Student: Which surface of the target does this antibody Fv cover? The target is the CRISPR-associated endoribonuclease Cas2 from Bacillota.

Target sequence: MLVLVVYDINTKFKHGEKRLLKIGQKCHSYGRRVQNSTYECIVDQSEYLKLKKAILDIIEMEVDSVRFYNLGKNYRTKIEVYGLDNGIDVDDNLIF

Starting Fv: VH: QITLKESGPTLVKPTQTLTLTCTVSGFSLTTYQVHWIRQPPGKALEWLGVIFPDGTALYNAAFMSRLTITKDNSKNQVVLTMNNMDPVDTATYYCARPNNSLSFFAYWGQGTLVTVSS VL: DIQMTQSPSSLSASVGDRVTITCKASQDISDDLAWYQQKPGKAPKLLIYDGSSRHTGVPDRFSGSGYGTDFTFTISSLQPEDIATYFCQQDYDSLDTFGQGTKLEIK

In silico complex, binder last:
């Protein structure tokens, strides 16, 4: 299934730049960056729960925001892309 | 004031099912995850699993075949169920909540010792 | 699984001494490491998180350092109330693992 991870990290709060780096690194283990703070992650249920724990272990609950959108297995019909597509296909390569 | 308290039986026979309840106060189960962690006498802590705000759970692979974590948000209760108990499962069982940054366990229950013996 | 090797397993020191305890991770865990104090019959108490940050209310004689695989916990001047077992914990992967502990005693 595809899970869309969208986050907004308050980089002005303590350790904010570190949290932003760490959350991006964890998301790269499971998916591709499609926008500045948006990842498309191809995961099964076990991997999704591991990703959720990893992200929740990083964020400051009172100042950061994270959203998980589960688009399911038939996600290709739910995504339209226009203009420049900056994504890297997870199935092919890891992040650069 | 954030509190967690474990309750349930203190003596269980081998093969029986253990059910423990963690009652929480001072925070919402719709906002914070709650973990279960155990400590066999004189041994290291062992992480058992976590229940997330949305009610899904992640388990330690070593226990996942016999472990279930559930919750009732309106009752402020998190429930651990562990099947097929064995004397090696004798331990103090804790529920714990992470700090506000959700990284490490700042809030612990007092723990409950569960003895598994015939 | 990430293994946490803690040393020494036990330690005897005098009041006022500098005490040092180490944890070694089997792989790079960045600074995703915490230190806990546990007194007999009590739940663990968080002292240090993210390798070096003191938790609220923790005295400044407790400190942590390290990055990657090698981590150090220090009590700068041992107090009588510091008698306890000390544990490290990693939270780098989805499986939280704990060191086996160091039992600290007063001579």

Tutor: It covers lysine-rich helices and their adjoining loops. Heavy F52 and L58 lie against the helix bearing target L49 and K53, while light-chain aspartates pair with target K18, K22 and K53. Binder residues are marked heavy or light and numbered sequentially along each chain, without an antibody numbering scheme; the others are the target's. The structures and binding effects, however plausible, are computed rather than measured.

Student: What is the expected affinity change for the heavy L102→S variant?

Tutor: A decrease from the parent, meaning the best design so far. In CDR-H3, the leucine rests against target L56 and M61, whereas serine only grazes D57. Losing that nonpolar contact is a likely cost.

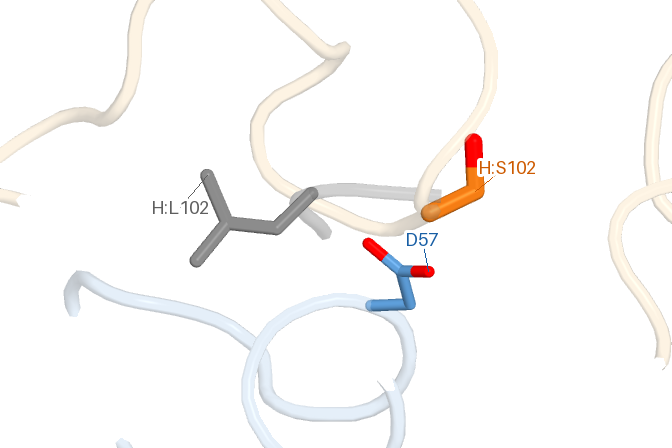
Heavy L102→S near target D57, with the old binder laid onto the new pose, the old side chain gray, the new one orange and target residues blue. Only one of the repeated predictions is pictured each time, with dashes for its possible hydrogen bonds; some don't hold up in repeat predictions, and the text doesn't count them.

Student: Will light S30→D let the binder engage the target more strongly?

Tutor: No, less strongly, by prediction. This CDR-L1 serine just brushes target K22, and aspartate just brushes Q25, finding no lysine to pair with. Light S94 gains a backbone hydrogen bond to target K53, so the contacts leave the decline unexplained.

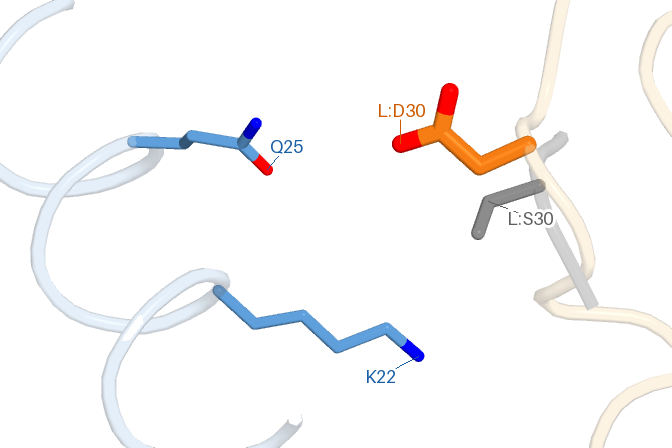
Light S30→D with target K22 and Q25.

Student: Would the light Y92→I variant bind better or worse than the parent?

Tutor: Worse, as modelled. Either residue at this CDR-L3 position bonds to target K26 through its backbone. Heavy Q33 even gains a hydrogen bond to target D57, and light D50 gains salt bridges to target K18 and K22. Perhaps the loop tolerates a beta-branched side chain poorly, but the contacts show no cause.

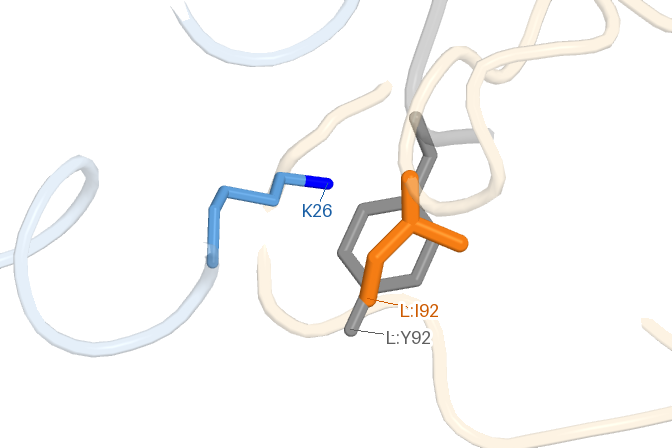
Light Y92→I beside target K26.

Student: Up, down or flat: how does light D96→Y affect binding?

Tutor: Down, and steeply, in the prediction. The CDR-L3 aspartate forms a salt bridge with target K53, despite the nearby negative charge of D57. With tyrosine, the complex cannot be placed reliably. Replacing a charge partner with a bulky neutral ring plausibly disrupts this site.

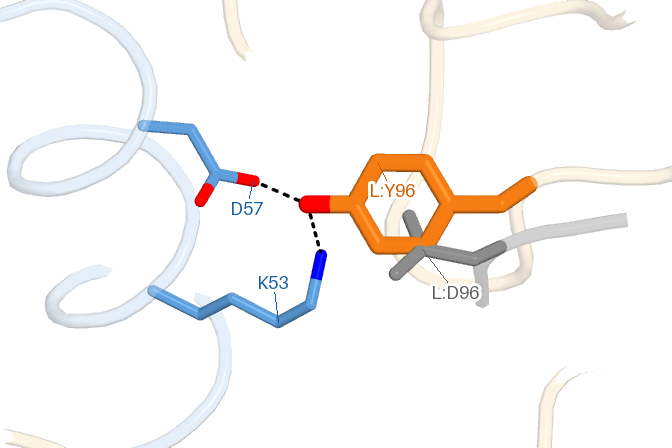
Light D96→Y with target K53 and D57.

Student: How would heavy S101→D change the interaction?

Tutor: It is predicted to strengthen it, so this variant becomes the parent. The CDR-H3 serine only skims target L56 through E60. Aspartate reaches a different patch, lying against K14, hydrogen-bonding to H15 and forming a salt bridge with R19. That basic patch appears to suit a carboxylate.

Elsewhere, heavy T31 meets target M61, and heavy Q33 and N100 bond to the backbone of target L56 and I59, respectively, while light D91 leaves target D57.

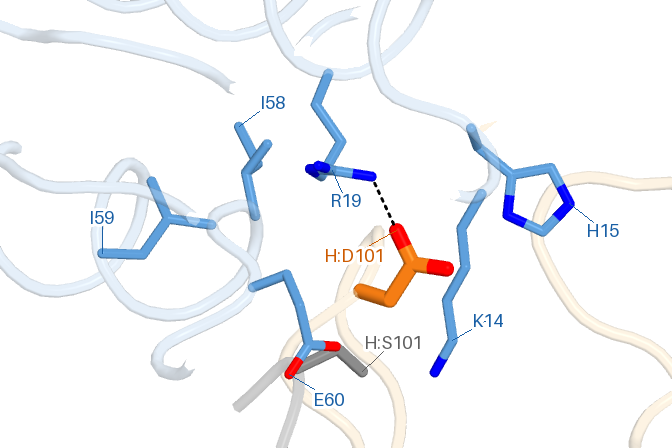
Heavy S101→D with target K14, H15, R19, I58, I59 and E60.

Student: Does heavy L102→N make it bind better?

Tutor: No, it is expected to bind far worse. In the current parent, leucine lies against target H15, K18 and R19 and shares a backbone hydrogen bond with I58. Asparagine yields no dependable pose. As with serine, a polar side chain seems a poor replacement here.

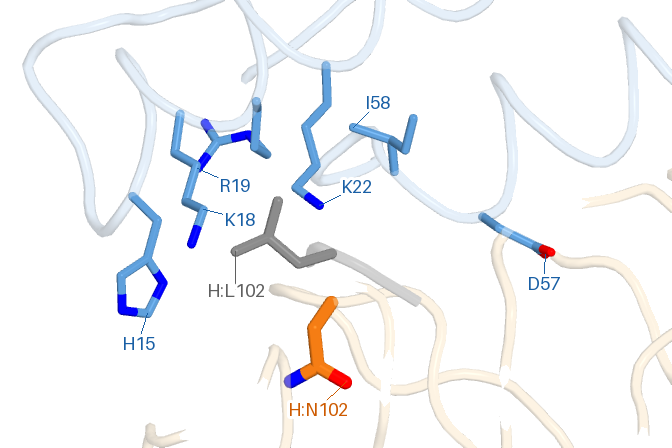
Heavy L102→N laid onto the earlier design's pose, with target H15, K18, R19, K22, D57 and I58.

Student: What affinity change is expected from heavy L102→I?

Tutor: A predicted increase, and the substitution is carried forward. Isoleucine gives up leucine's contacts and hardly reaches target D57, so its own contacts don't explain the gain. However, heavy Q33 now lies against target L56, heavy H35 hydrogen-bonds to target D57, and heavy V50 meets target K53.

Bonds are also lost, from heavy T56 to target K52, heavy N100 to target I59, and light D50 to target K18. A differently shaped hydrophobic residue may seat the loop better overall.

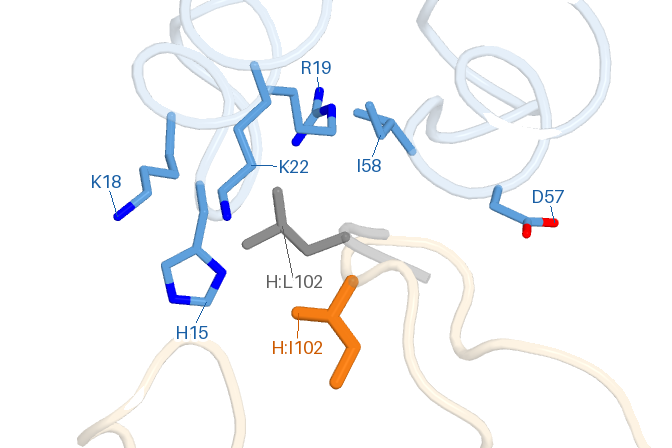
Heavy L102→I with target H15, K18, R19, K22, D57 and I58.

Student: Will heavy T31→R make the binder hold on more strongly?

Tutor: No, about as strongly, as computed, so the parent stays. The CDR-H1 threonine touches target M61, while arginine hydrogen-bonds to that residue's backbone. The exchange appears roughly even.

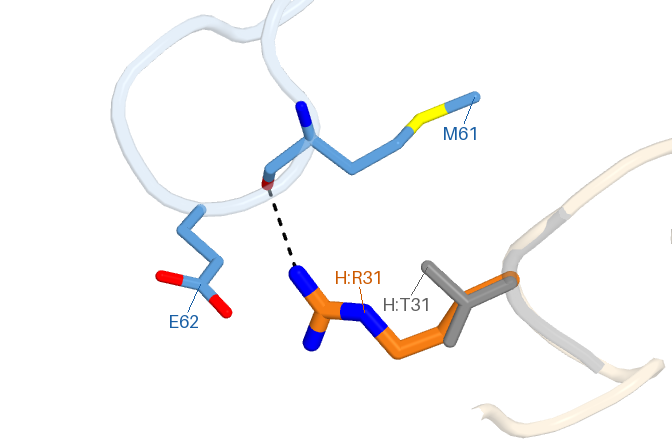
Heavy T31→R beside target M61 and E62.

Student: Would light S94→A bind better or worse than the parent?

Tutor: Neither; the prediction is about the same, and serine stays. Alanine loses this CDR-L3 residue's hydrogen bond to the backbone of target K50, but still touches K50 and bonds to K53 through its own backbone. The hydroxyl therefore seems dispensable.

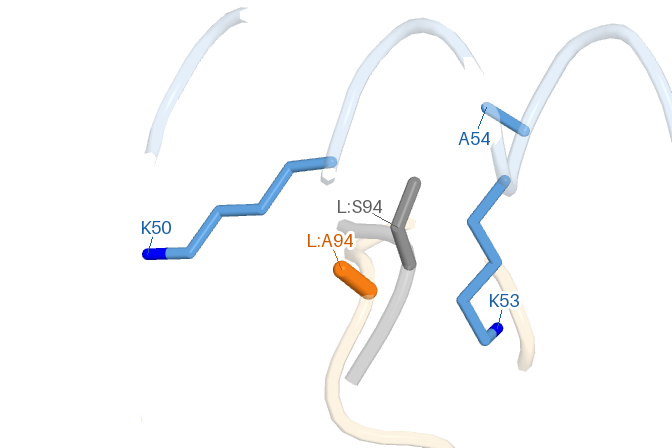
Light S94→A with target K50, K53 and A54.

Student: Is binding up, down or flat with heavy V50→Y?

Tutor: Down, as modelled. Tyrosine keeps the CDR-H2 valine's contact with target K53 and adds a hydrogen bond to D57, while heavy N100 gains one to the backbone of target I59. But packing is lost between heavy Q33 and target L56, heavy H35 and target K53, and heavy P98 and target D57. The larger ring probably crowds its neighbours away.

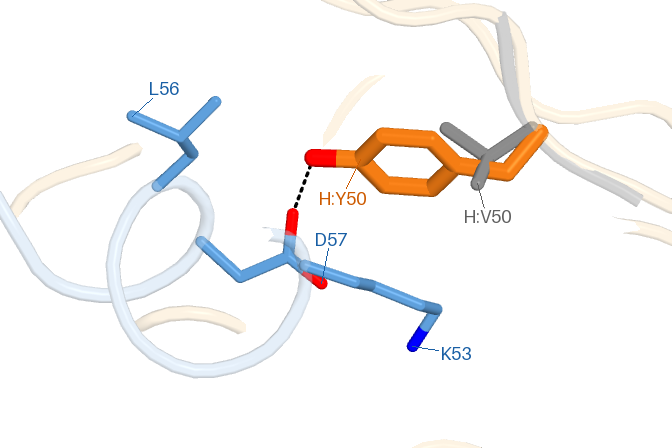
Heavy V50→Y with target K53, L56 and D57.

Student: What would heavy F52→L do to the interaction?

Tutor: It would weaken it greatly, according to the prediction. The CDR-H2 phenylalanine spans target L49, K52 and K53, and the leucine variant has no trustworthy placement. Lysines have long hydrocarbon stems, which a broad ring may cover better than a smaller, branched side chain can.

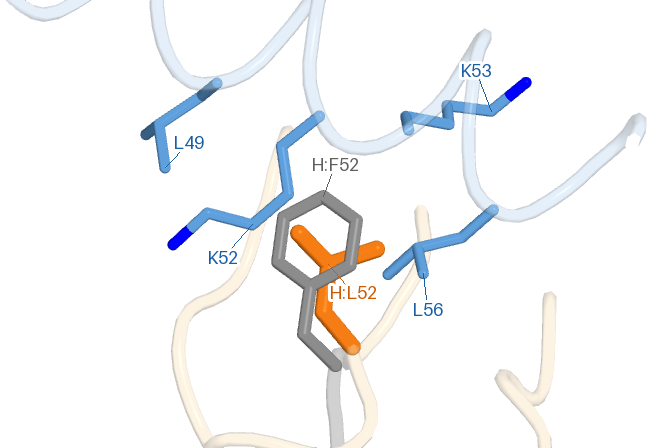
Heavy F52→L with target L49, K52, K53 and L56.

Student: Does light Y92→Q improve binding?

Tutor: No, predicted binding stays about the same, and tyrosine is kept. The backbone bond to target K26 survives, although heavy N100 loses its backbone bond with target E60 and light D31 its salt bridge with target K22. The ring seems unnecessary, which suggests that isoleucine's trouble lies in its own shape or chemistry.

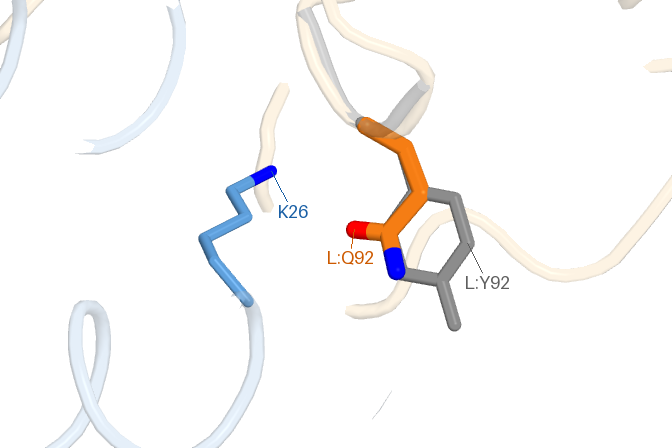
Light Y92→Q beside target K26.

Student: What is the expected change in affinity for heavy N100→H?

Tutor: A large predicted decrease. The CDR-H3 asparagine lies against target E60, and their backbones share a hydrogen bond. Histidine still touches and hydrogen-bonds to E60, but that backbone pairing goes. Heavy D101 also loses its bond to the backbone of target H15, while heavy S103 gains a backbone bond with target D57. The ring may shift the loop, though these changes hardly explain so large a drop.

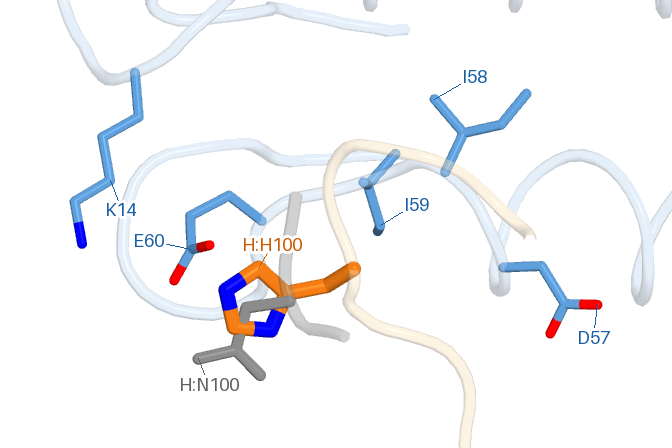
Heavy N100→H with target K14, D57, I58, I59 and E60.

Student: Will the binder engage more strongly with light D50→T?

Tutor: No, about as strongly in the model, so aspartate stays. This CDR-L2 position trades a salt bridge with target K22 for a hydrogen bond to K18. Heavy T56 bonds to target K52, and heavy I102 meets target K18 and K22. Meanwhile, heavy H35 and P98 lose contacts with target D57, and heavy N100 loses its backbone bond with target E60. The gains and losses may cancel.

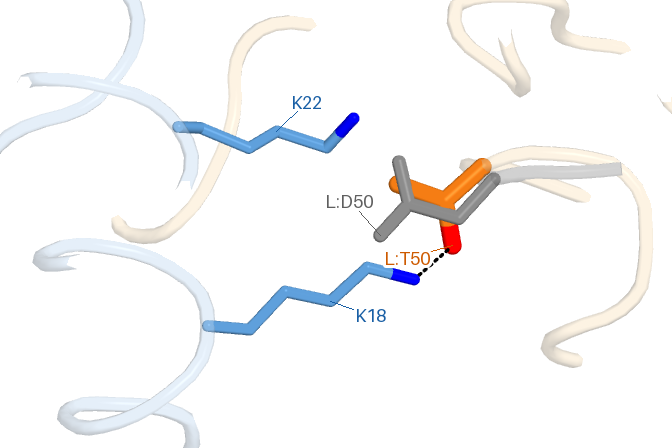
Light D50→T with target K18 and K22.

Student: Would the light S30→R variant bind better or worse than the parent?

Tutor: Better, by prediction, and it becomes the parent. Serine has no consistent contact here, whereas arginine lies against target Q25. Heavy D101 also gains packing with target R19, while heavy N100 loses its backbone bond with target E60. Arginine's reach may outweigh repulsion from nearby target K26. Since aspartate fares worse here, the target's many lysines are a poor guide to this position.

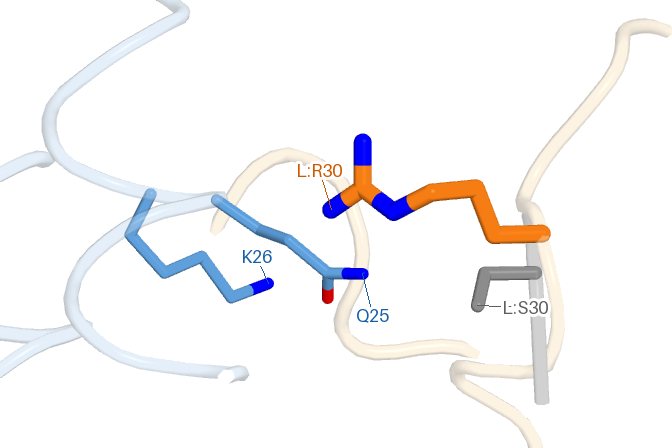
Light S30→R with target Q25 and K26.

Student: How would heavy T31→R change the interaction in this parent?

Tutor: It likely wouldn't change it, going by the prediction, and threonine stays. Again, contact with target M61 gives way to a hydrogen bond to its backbone, with no apparent net benefit.

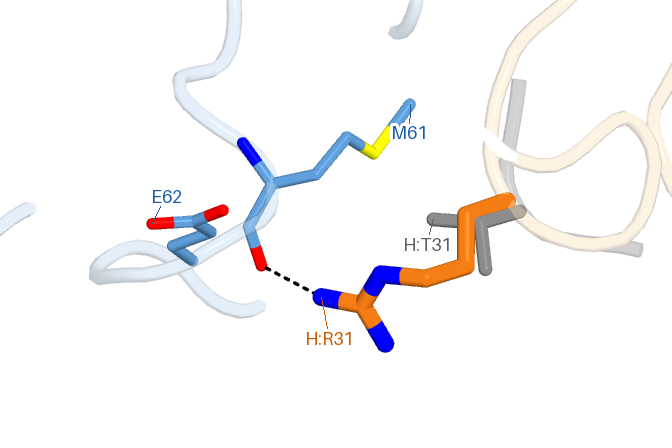
Heavy T31→R with target M61 and E62.

Student: Which design comes out best overall?

Tutor: The one carrying heavy S101→D + heavy L102→I + light S30→R. It is predicted to bind far better than the starting Fv, and its interface is modelled with confidence.

Its sequence: VH: QITLKESGPTLVKPTQTLTLTCTVSGFSLTTYQVHWIRQPPGKALEWLGVIFPDGTALYNAAFMSRLTITKDNSKNQVVLTMNNMDPVDTATYYCARPNNDISFFAYWGQGTLVTVSS VL: DIQMTQSPSSLSASVGDRVTITCKASQDIRDDLAWYQQKPGKAPKLLIYDGSSRHTGVPDRFSGSGYGTDFTFTISSLQPEDIATYFCQQDYDSLDTFGQGTKLEIK

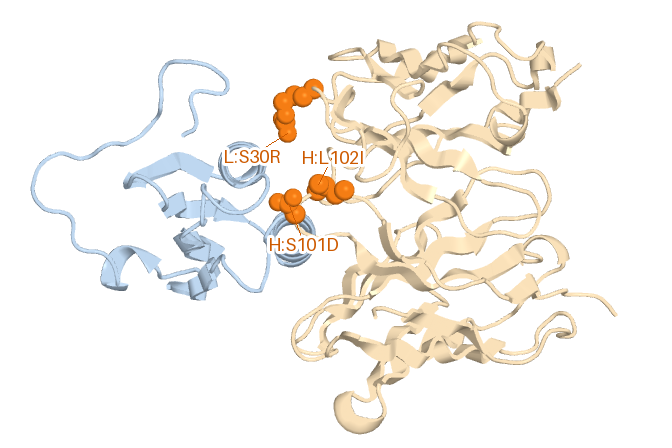
The whole final complex, with the target pale blue, the binder pale orange and the side chains that differ from the start as orange spheres.

Student: So what does this target want from a binder?

Tutor: The predictions favor an aromatic ring at heavy 52 over target L49, K52 and K53, and aspartates with specific partners: light D96 with target K53, and heavy D101 with target H15 and R19. Light D31, D32 and D50 face target K18, K22 and K26, although light 50 tolerates threonine.

They also favor asparagine over histidine at heavy 100, a hydrophobic residue at heavy 102, with isoleucine the best tried, and arginine at light 30 reaching target Q25. There is latitude for arginine at heavy 31, glutamine at light 92 and alanine at light 94.

They disfavor small polar residues at heavy 102, tyrosine at heavy 50 or light 96, leucine at heavy 52, isoleucine at light 92, and aspartate at light 30, where it finds no charge partner.